# Exploring a nanobody against penicillinase repressor

The target is penicillinase repressor from Oscillospiraceae.

Target sequence: MNTEHPRYFRLTKSENEIMELMWKEGHPLSRSEIIELTPERTWKPSSIHILLNSMLEKNAIEVAGFVQSTKNYARTFVPCVSSDAYAIMQIKSSPTFSQKSVPSLLTALVEEVTELDILGQLEDIIKTRKKEL

Starting nanobody, numbered sequentially rather than by an antibody scheme: DVQLVESGGGLVQPGGSLRLSCAASGFTFLLYTMGWFRQAPGKEREFIGSIYPGIGNTFYAVSEKGRFTISRDNSKNTLYLQMNSLRPEDTAVYYCAANSNIFRVGEYDYWGQGTLVTVSS

In silico complex, binder last:
Amino acid sequence: MNTEHPRYFRLTKSENEIMELMWKEGHPLSRSEIIELTPERTWKPSSIHILLNSMLEKNAIEVAGFVQSTKNYARTFVPCVSSDAYAIMQIKSSPTFSQKSVPSLLTALVEEVTELDILGQLEDIIKTRKKEL
Amino acid sequence: DVQLVESGGGLVQPGGSLRLSCAASGFTFLLYTMGWFRQAPGKEREFIGSIYPGIGNTFYAVSEKGRFTISRDNSKNTLYLQMNSLRPEDTAVYYCAANSNIFRVGEYDYWGQGTLVTVSS
């Protein structure tokens, strides 16, 4: 498994709302699509340029291409990390995090799992990691 | 010895359907983000979509417009691409790819040799 880490970043509340939309929609989104798909947004539509620029600067998103919007093409954006990767990034960026934190974090997560297939997948992950060492 | 072997390509008429498979070996399949790409003659390789580990959330290129569906079967170490409503412009070599970096999207380390899909009347 490749363990190379990107530079860690943290999203503001508004930026996180946009990232959650991108993860949910599962395809590149333009600025206008982001606004259209967030009618209950907590941020002003006029702020979209500032938000997207901040997210680009953090390497949270990147430009994927263009779609026709009116007479011309608008940029589309994609996340650079998955939602699971972002969650792990926040945990690992804590100054108190270490390998010793992992058993307690895993215990808390496993207690939420009720499907035997998912528990089986976790068992396989652990077995595989042990063989790699 | 990572291996990705695509199969299921062939000749199909416009409007038809085809299901591609990618058999994976030499790595822990369930941990990897898997992707499908294609390359038409004389064109750059094009991203089709990807499927993440875990619940298997998918991400598709805008150009697919819901005609293609990616799925995976972790018990068989196999990735699938279901292609419907095929058009002549879908003619390409289709590639399976694996991304081993849990923290990055869009960077694929391992590639199959491809399977040819020809859409022609």
């Amino acid at each position: 498994m490749n363990t190379e880490h990107p530079r860690y970043f943290r999203l503001t509340k508004s930026e996180n709302e946009i990232m959650e939309l991108m993860w949910k929609e599962g395809h590149p989104l333009s600025r206008s699509e982001i606004i259209e798909l967030t009618p209950e947004r907590t941020w002003k539509p006029s702020s979209i340029h500032i938000l997207l620029n901040s997210m680009l600067e953090k390497n949270a998103i990147e430009v994927a291409g263009f779609v026709q919007s009116t007479k011309n093409y608008a940029r589309t954006f994609v996340p650079c990390v998955s939602s699971d990767a972002y969650a792990i990034m926040q945990i690992k960026s804590s100054p108190t995090f270490s390998q010793k934190s992992v058993p307690s974090l895993l215990t808390a997560l496993v207690e939420e799992v009720t499907e035997l297939d998912i528990l089986g997948q976790l068992e396989d992950i652990i077995k595989t990691r042990k063989k790699e060492l | 010895d990572v291996q990705l072997v695509e199969s299921g390509g062939g000749l199909v008429q416009p409007g038809g359907s085809l299901r591609l498979s990618c058999a994976a070996s030499g790595f822990t399949f369930l941990l990897y983000t898997m992707g499908w790409f294609r390359q038409a003659p004389g064109k750059e390789r094009e991203f089709i979509g990807s499927i993440y580990p875990g619940i298997g959330n998918t991400f598709y290129a805008v150009s697919e417009k819901g005609r293609f569906t990616i799925s995976r079967d972790n018990s068989k170490n196999t990735l699938y691409l279901q292609m419907n409503s095929l058009r002549p412009e879908d003619t390409a070599v289709y590639y399976c790819a694996a991304n081993s970096n849990i923290f990055r999207v869009g960077e694929y380390d391992y590639w199959g040799q491809g399977t040819l899909v020809t859409v022609s009347s």

All structures and binding effects described here are computed predictions, not measurements.

## Mutant 1: Y52Q/I102L

Introduced into the binder, Y52Q/I102L gives a predicted affinity that is about the same as that of the starting design, our baseline. An aromatic ring in the CDR2 loop becomes a polar amide, and an isoleucine in CDR3 becomes its isomer, leucine. Neither design can be placed on the target with confidence, so the tie says little about either position. The baseline stays.

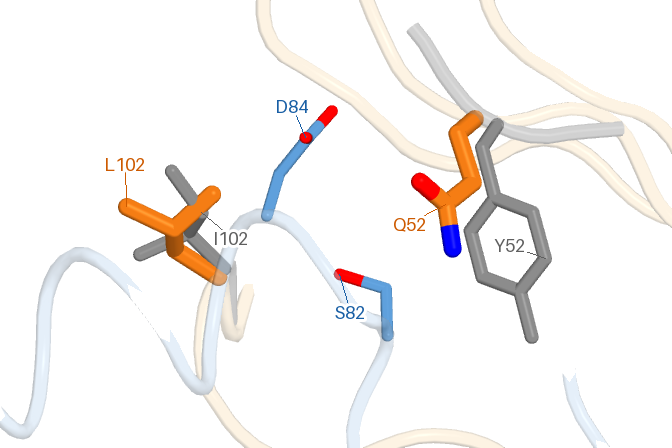
Y52Q/I102L with target residues S82 and D84, showing old side chains in gray, new ones in orange and the target's residues in blue. Throughout, dashed lines are the polar contacts of just the one model drawn; the description keeps to bonds found in a majority of the models.

## Mutant 2: D109Y

Binding-wise, the D109Y mutant is predicted to be impaired. The replacement trades a small, negatively charged side chain in CDR3 for a bulky aromatic one. With no reliable binding geometry before or after, contacts cannot explain the loss, and the binder keeps D109.

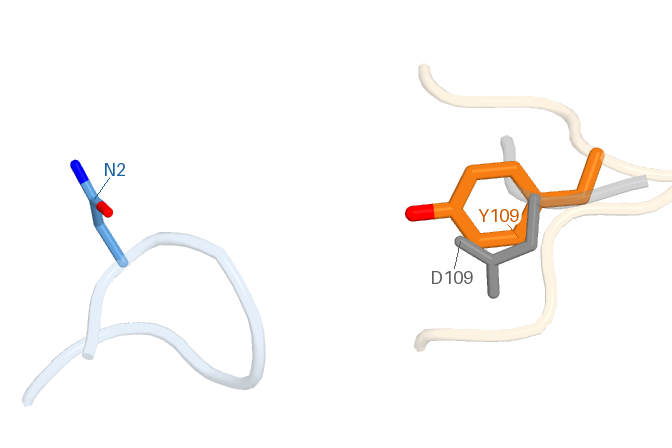
D109Y in the binder, shown with target residue N2.

## Mutant 3: N101H/D109N

The N101H/D109N mutant is predicted to engage the target less strongly than the baseline does. Both replacements lie in CDR3, and the binder's placement remains uncertain. Like D109Y, this mutant removes the charge at position 109, which may mean the aspartate is useful, though the new histidine could also be responsible. Neither replacement is kept.

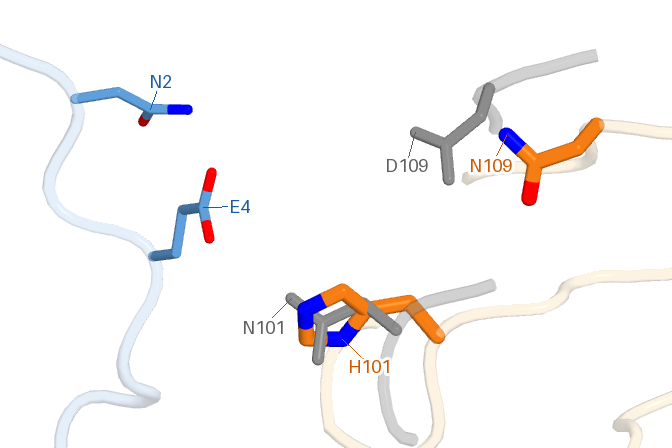
N101H/D109N, shown with target residues N2 and E4.

## Mutant 4: F59S

With F59S, predicted binding goes down. This CDR2 position loses a large hydrophobic ring in exchange for a small polar side chain. The ring seems to be worth having, but neither model is dependable enough to say what it touches. F59 stays.

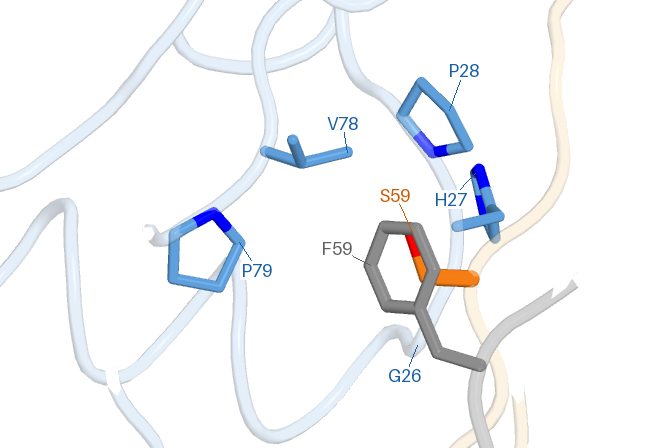
F59S, shown with target residues G26, H27, P28, V78 and P79.

## Mutant 5: G106N

Of the two, the baseline and the G106N mutant, the better predicted binder is the mutant, by a wide margin. The nanobody now takes up a credible position on the target, with N106 in CDR3 resting against the target's E62 and forming a hydrogen bond to it.

Glycine has no side chain to offer, whereas the amide of asparagine can donate a hydrogen bond to a glutamate's carboxylate. Replacing glycine also restricts the backbone, which may help the loop hold a shape suited to the target. G106N enters the baseline.

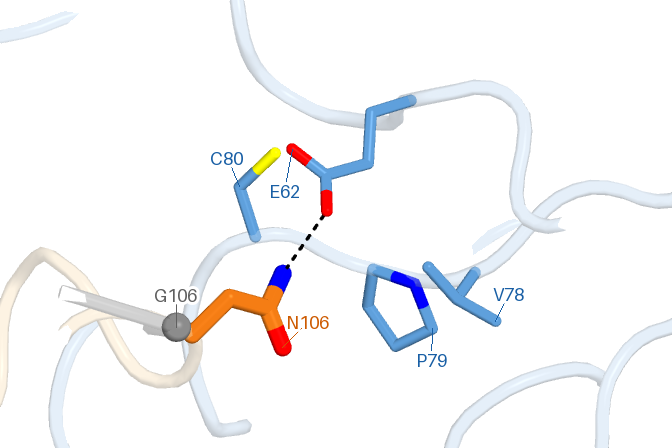
G106N, shown with target residues E62, V78, P79 and C80.

## Mutant 6: V105L

Introduced into the new baseline, V105L leaves predicted affinity essentially conserved. The binder's V105, in CDR3, makes a backbone-to-backbone hydrogen bond with the target's C80 and packs against C80 and V81. Leucine keeps all of this and also reaches the target's S82, while the binder's F103 loses contact with target I88.

A hydrogen bond between backbones needs no particular side chain, which probably helps explain the tolerance. The baseline retains valine.

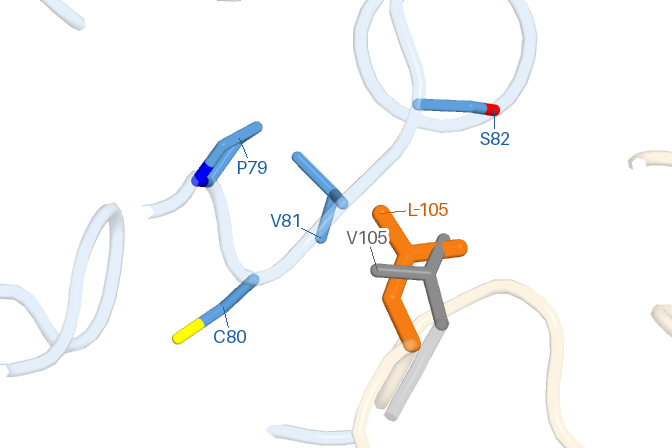
V105L, shown with target residues P79, C80, V81 and S82.

## Mutant 7: T28I/I55D

The T28I/I55D mutant is predicted to engage the target more strongly than the baseline does. Neither original residue has a consistent partner on the target. The new I28, in CDR1, lies against the target's helical T128, while D55, in CDR2, sits close to the target's D84.

Added hydrophobic packing by isoleucine is a plausible benefit. Two neighboring aspartates would normally repel, so the role of D55 is less clear. Because the replacements arrive together, neither can take the credit alone, and both are carried forward.

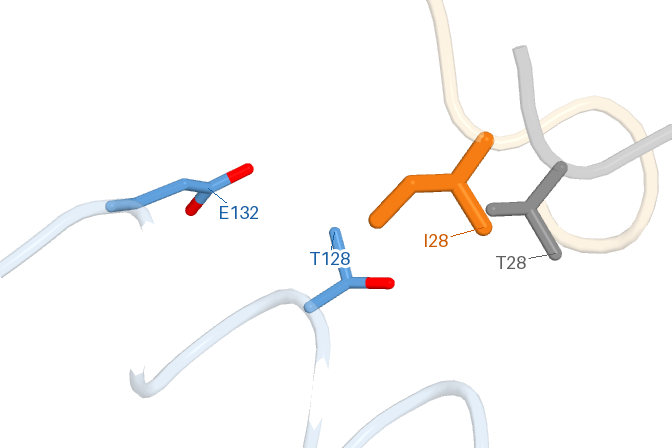
T28I, shown with target residues T128 and E132.

## Mutant 8: T58S

Binding-wise, the T58S mutant is predicted to be about unchanged. Threonine at this CDR2 position only grazes the target's G26, and serine does the same. The methyl group that distinguishes them appears to contribute little at the interface. The baseline keeps T58.

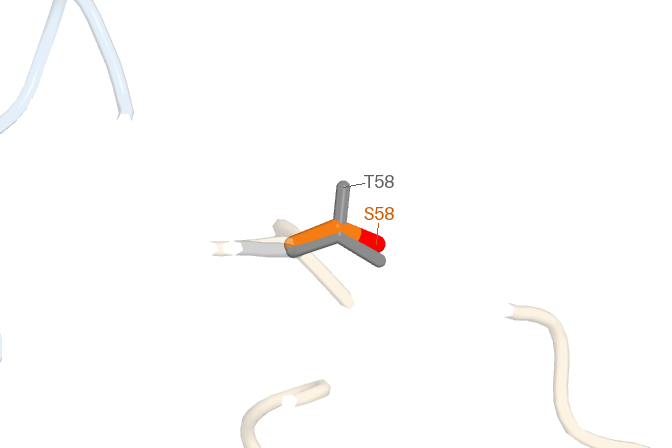
T58S, with no target residue near enough to be drawn.

## Mutant 9: F59S

When F59S is made in the current baseline, predicted binding drops sharply. This time the ring's surroundings are clear: it lies across the target's loop residues G26, H27 and P28 and strand residues V78 and P79. With serine, the binder no longer has a convincing placement at all.

Prolines and valine offer the kind of nonpolar surface that suits an aromatic ring, and serine is probably too small and polar to cover it. F59 looks like an anchor, and it stays.

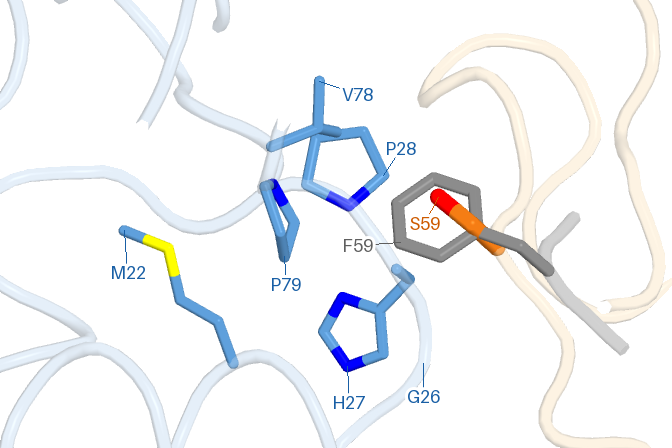
F59S, shown with target residues M22, G26, H27, P28, V78 and P79.

## Mutant 10: Y52V/I102L

Between the baseline and the Y52V/I102L mutant, the better predicted binder is the baseline. The binder's Y52 packs against the target's S82, which the shorter valine hardly reaches. Position 102 contacts target A85 with either side chain. Elsewhere, the binder's V105 picks up contact with S82, and its F103 loses contact with target Y8.

Losing the tyrosine's reach is a reasonable explanation, but leucine at 102 might also disturb its neighbor F103. Both replacements are dropped.

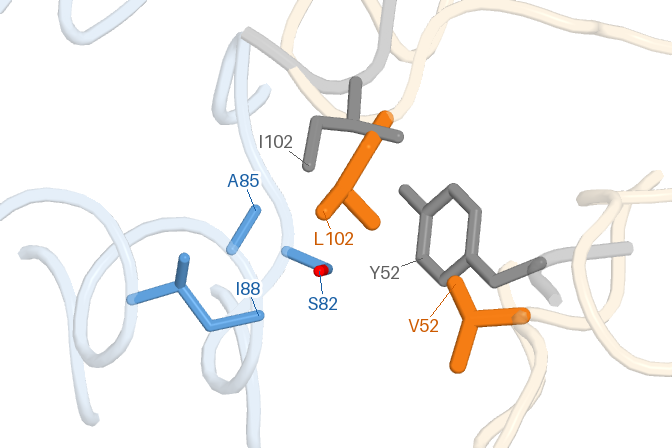
Y52V/I102L, shown with target residues S82, A85 and I88.

## Mutant 11: V105L

Introduced into a baseline that now carries T28I/I55D, V105L again gives a predicted affinity that is roughly conserved. Both residues make the backbone hydrogen bond to the target's C80 and sit against C80 and V81. Leucine's extra carbon brings no evident advantage in either background, so V105 remains.

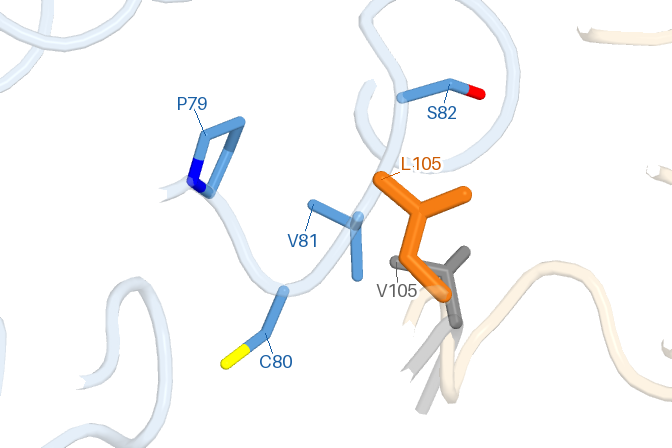
V105L alongside the target's P79, C80, V81 and S82.

## Mutant 12: P53A

Binding-wise, the P53A mutant is predicted to be improved. The contacts do not show why, since proline and alanine at this CDR2 position both merely brush the target's D84. One possibility is that removing proline's backbone constraint lets the loop seat its neighboring residues more comfortably. P53A joins the baseline.

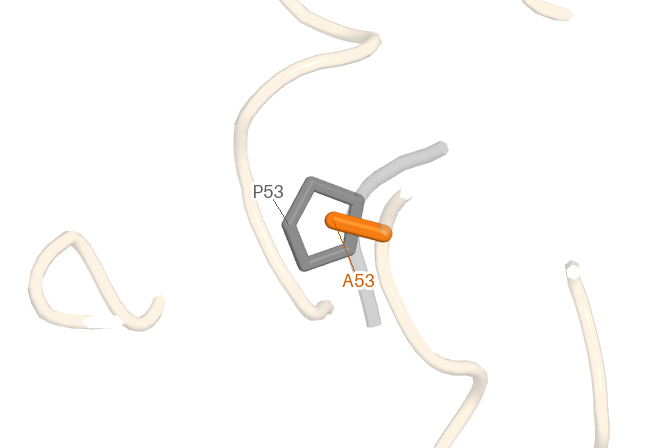
P53A, with no target residue close enough to appear.

## Mutant 13: L31V/N106S

The L31V/N106S mutant is predicted to engage the target less strongly than the baseline does. In CDR1, valine preserves the packing that L31 makes against the target's I125. The visible change is at position 106. In this baseline, the asparagine hydrogen-bonds to both the target's E62 and the backbone of its P79, whereas serine makes neither bond and scarcely meets E62.

Serine is probably too short to bridge these partners, although a cost from L31V cannot be excluded. The baseline is unchanged.

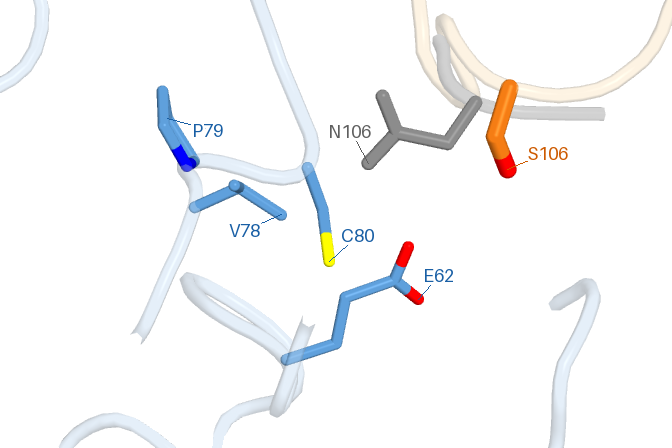
N106S, shown with target residues E62, V78, P79 and C80.

## Mutant 14: F103M

With F103M, predicted binding falls a long way. The binder's F103, in CDR3, nestles against the target's Y8 and its helical A85 and M89. Methionine keeps the helix contacts and adds I88, but loses Y8.

The effects spread beyond that site. The binder's D55 and I102 stop packing against target D84 and A85, respectively. Its R104 gains a hydrogen bond to the backbone of target N59, and its V105 gains contact with target S82, without making up the loss. A broad, rigid ring seems to organize this region in a way that flexible methionine does not. F103 is retained.

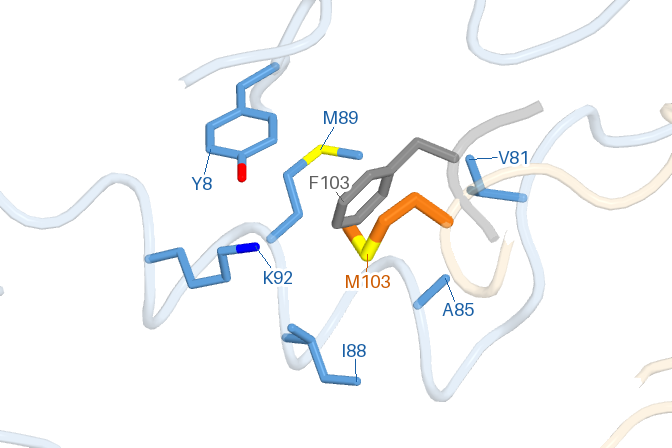
F103M, shown with target residues Y8, V81, A85, I88, M89 and K92.

## Mutant 15: I28T/N106R

Of the baseline and the I28T/N106R mutant, the baseline is expected to be the better binder. Its I28 packs against the target's I125 and T128, while threonine makes only glancing contact with T128. Arginine at 106 forms a salt bridge with target E62 and lies against E62 and V78, but lacks the asparagine's hydrogen bond to the P79 backbone.

The loss could come from reduced packing at 28, a poorer fit at 106, or both. A new salt bridge does not guarantee a better design overall, and neither replacement is kept.

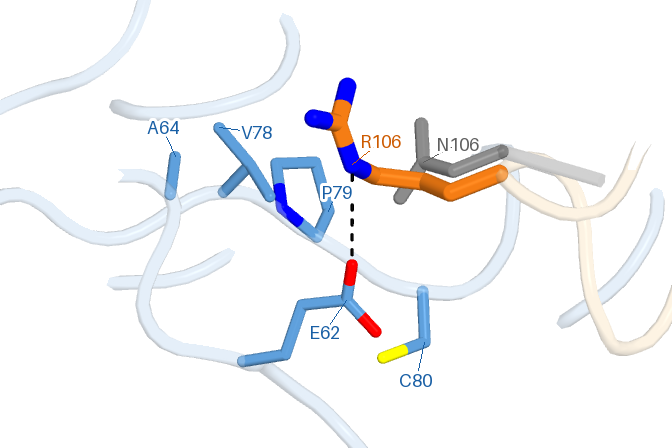
N106R, shown with target residues E62, A64, V78, P79 and C80.

## What this target wants from a binder

The best design in the series carries T28I/P53A/I55D/G106N. Its predicted binding is far better than that of the starting nanobody, and its interface is modelled with moderate confidence.

Final sequence: DVQLVESGGGLVQPGGSLRLSCAASGFIFLLYTMGWFRQAPGKEREFIGSIYAGDGNTFYAVSEKGRFTISRDNSKNTLYLQMNSLRPEDTAVYYCAANSNIFRVNEYDYWGQGTLVTVSS

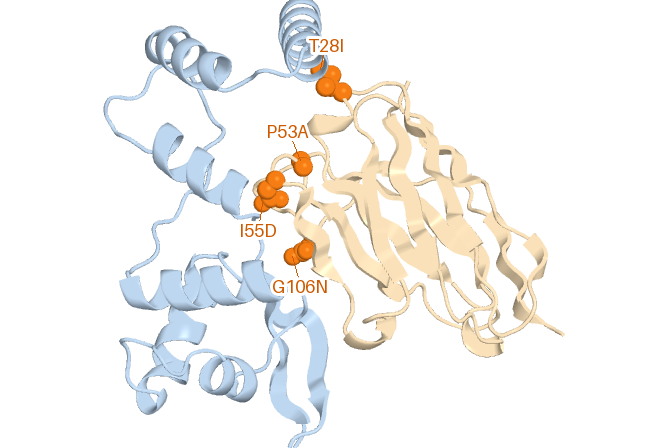
The final complex, with the target in pale blue, the binder in pale orange and the side chains that differ from the start as orange spheres.

The predictions favor two aromatic anchors on the binder: F59 across the target patch around P28, V78 and P79, and F103 against the target's Y8, A85 and M89. They also strongly favor asparagine over glycine at 106, where an amide can reach both target E62 and the P79 backbone. Next door, position 105 bonds to the target's C80 through its backbone and accepts valine or leucine.

Around this core, the favored design lays hydrophobic CDR1 residues I28, L30 and L31 along the target's helical Q121, I125 and T128, and sets Y52 and I102 against target S82 and A85. Alanine is preferred to proline at 53. D55 is present too, but its own value beside the target's like-charged D84 is unresolved.

Above all, the predictions argue against giving up the ring at 59 or 103, or leaving glycine at 106. Serine or arginine at 106, valine at 52 and threonine at 28 also appear in poorer designs, though only in comparisons where another position changes too, so those warnings are more tentative.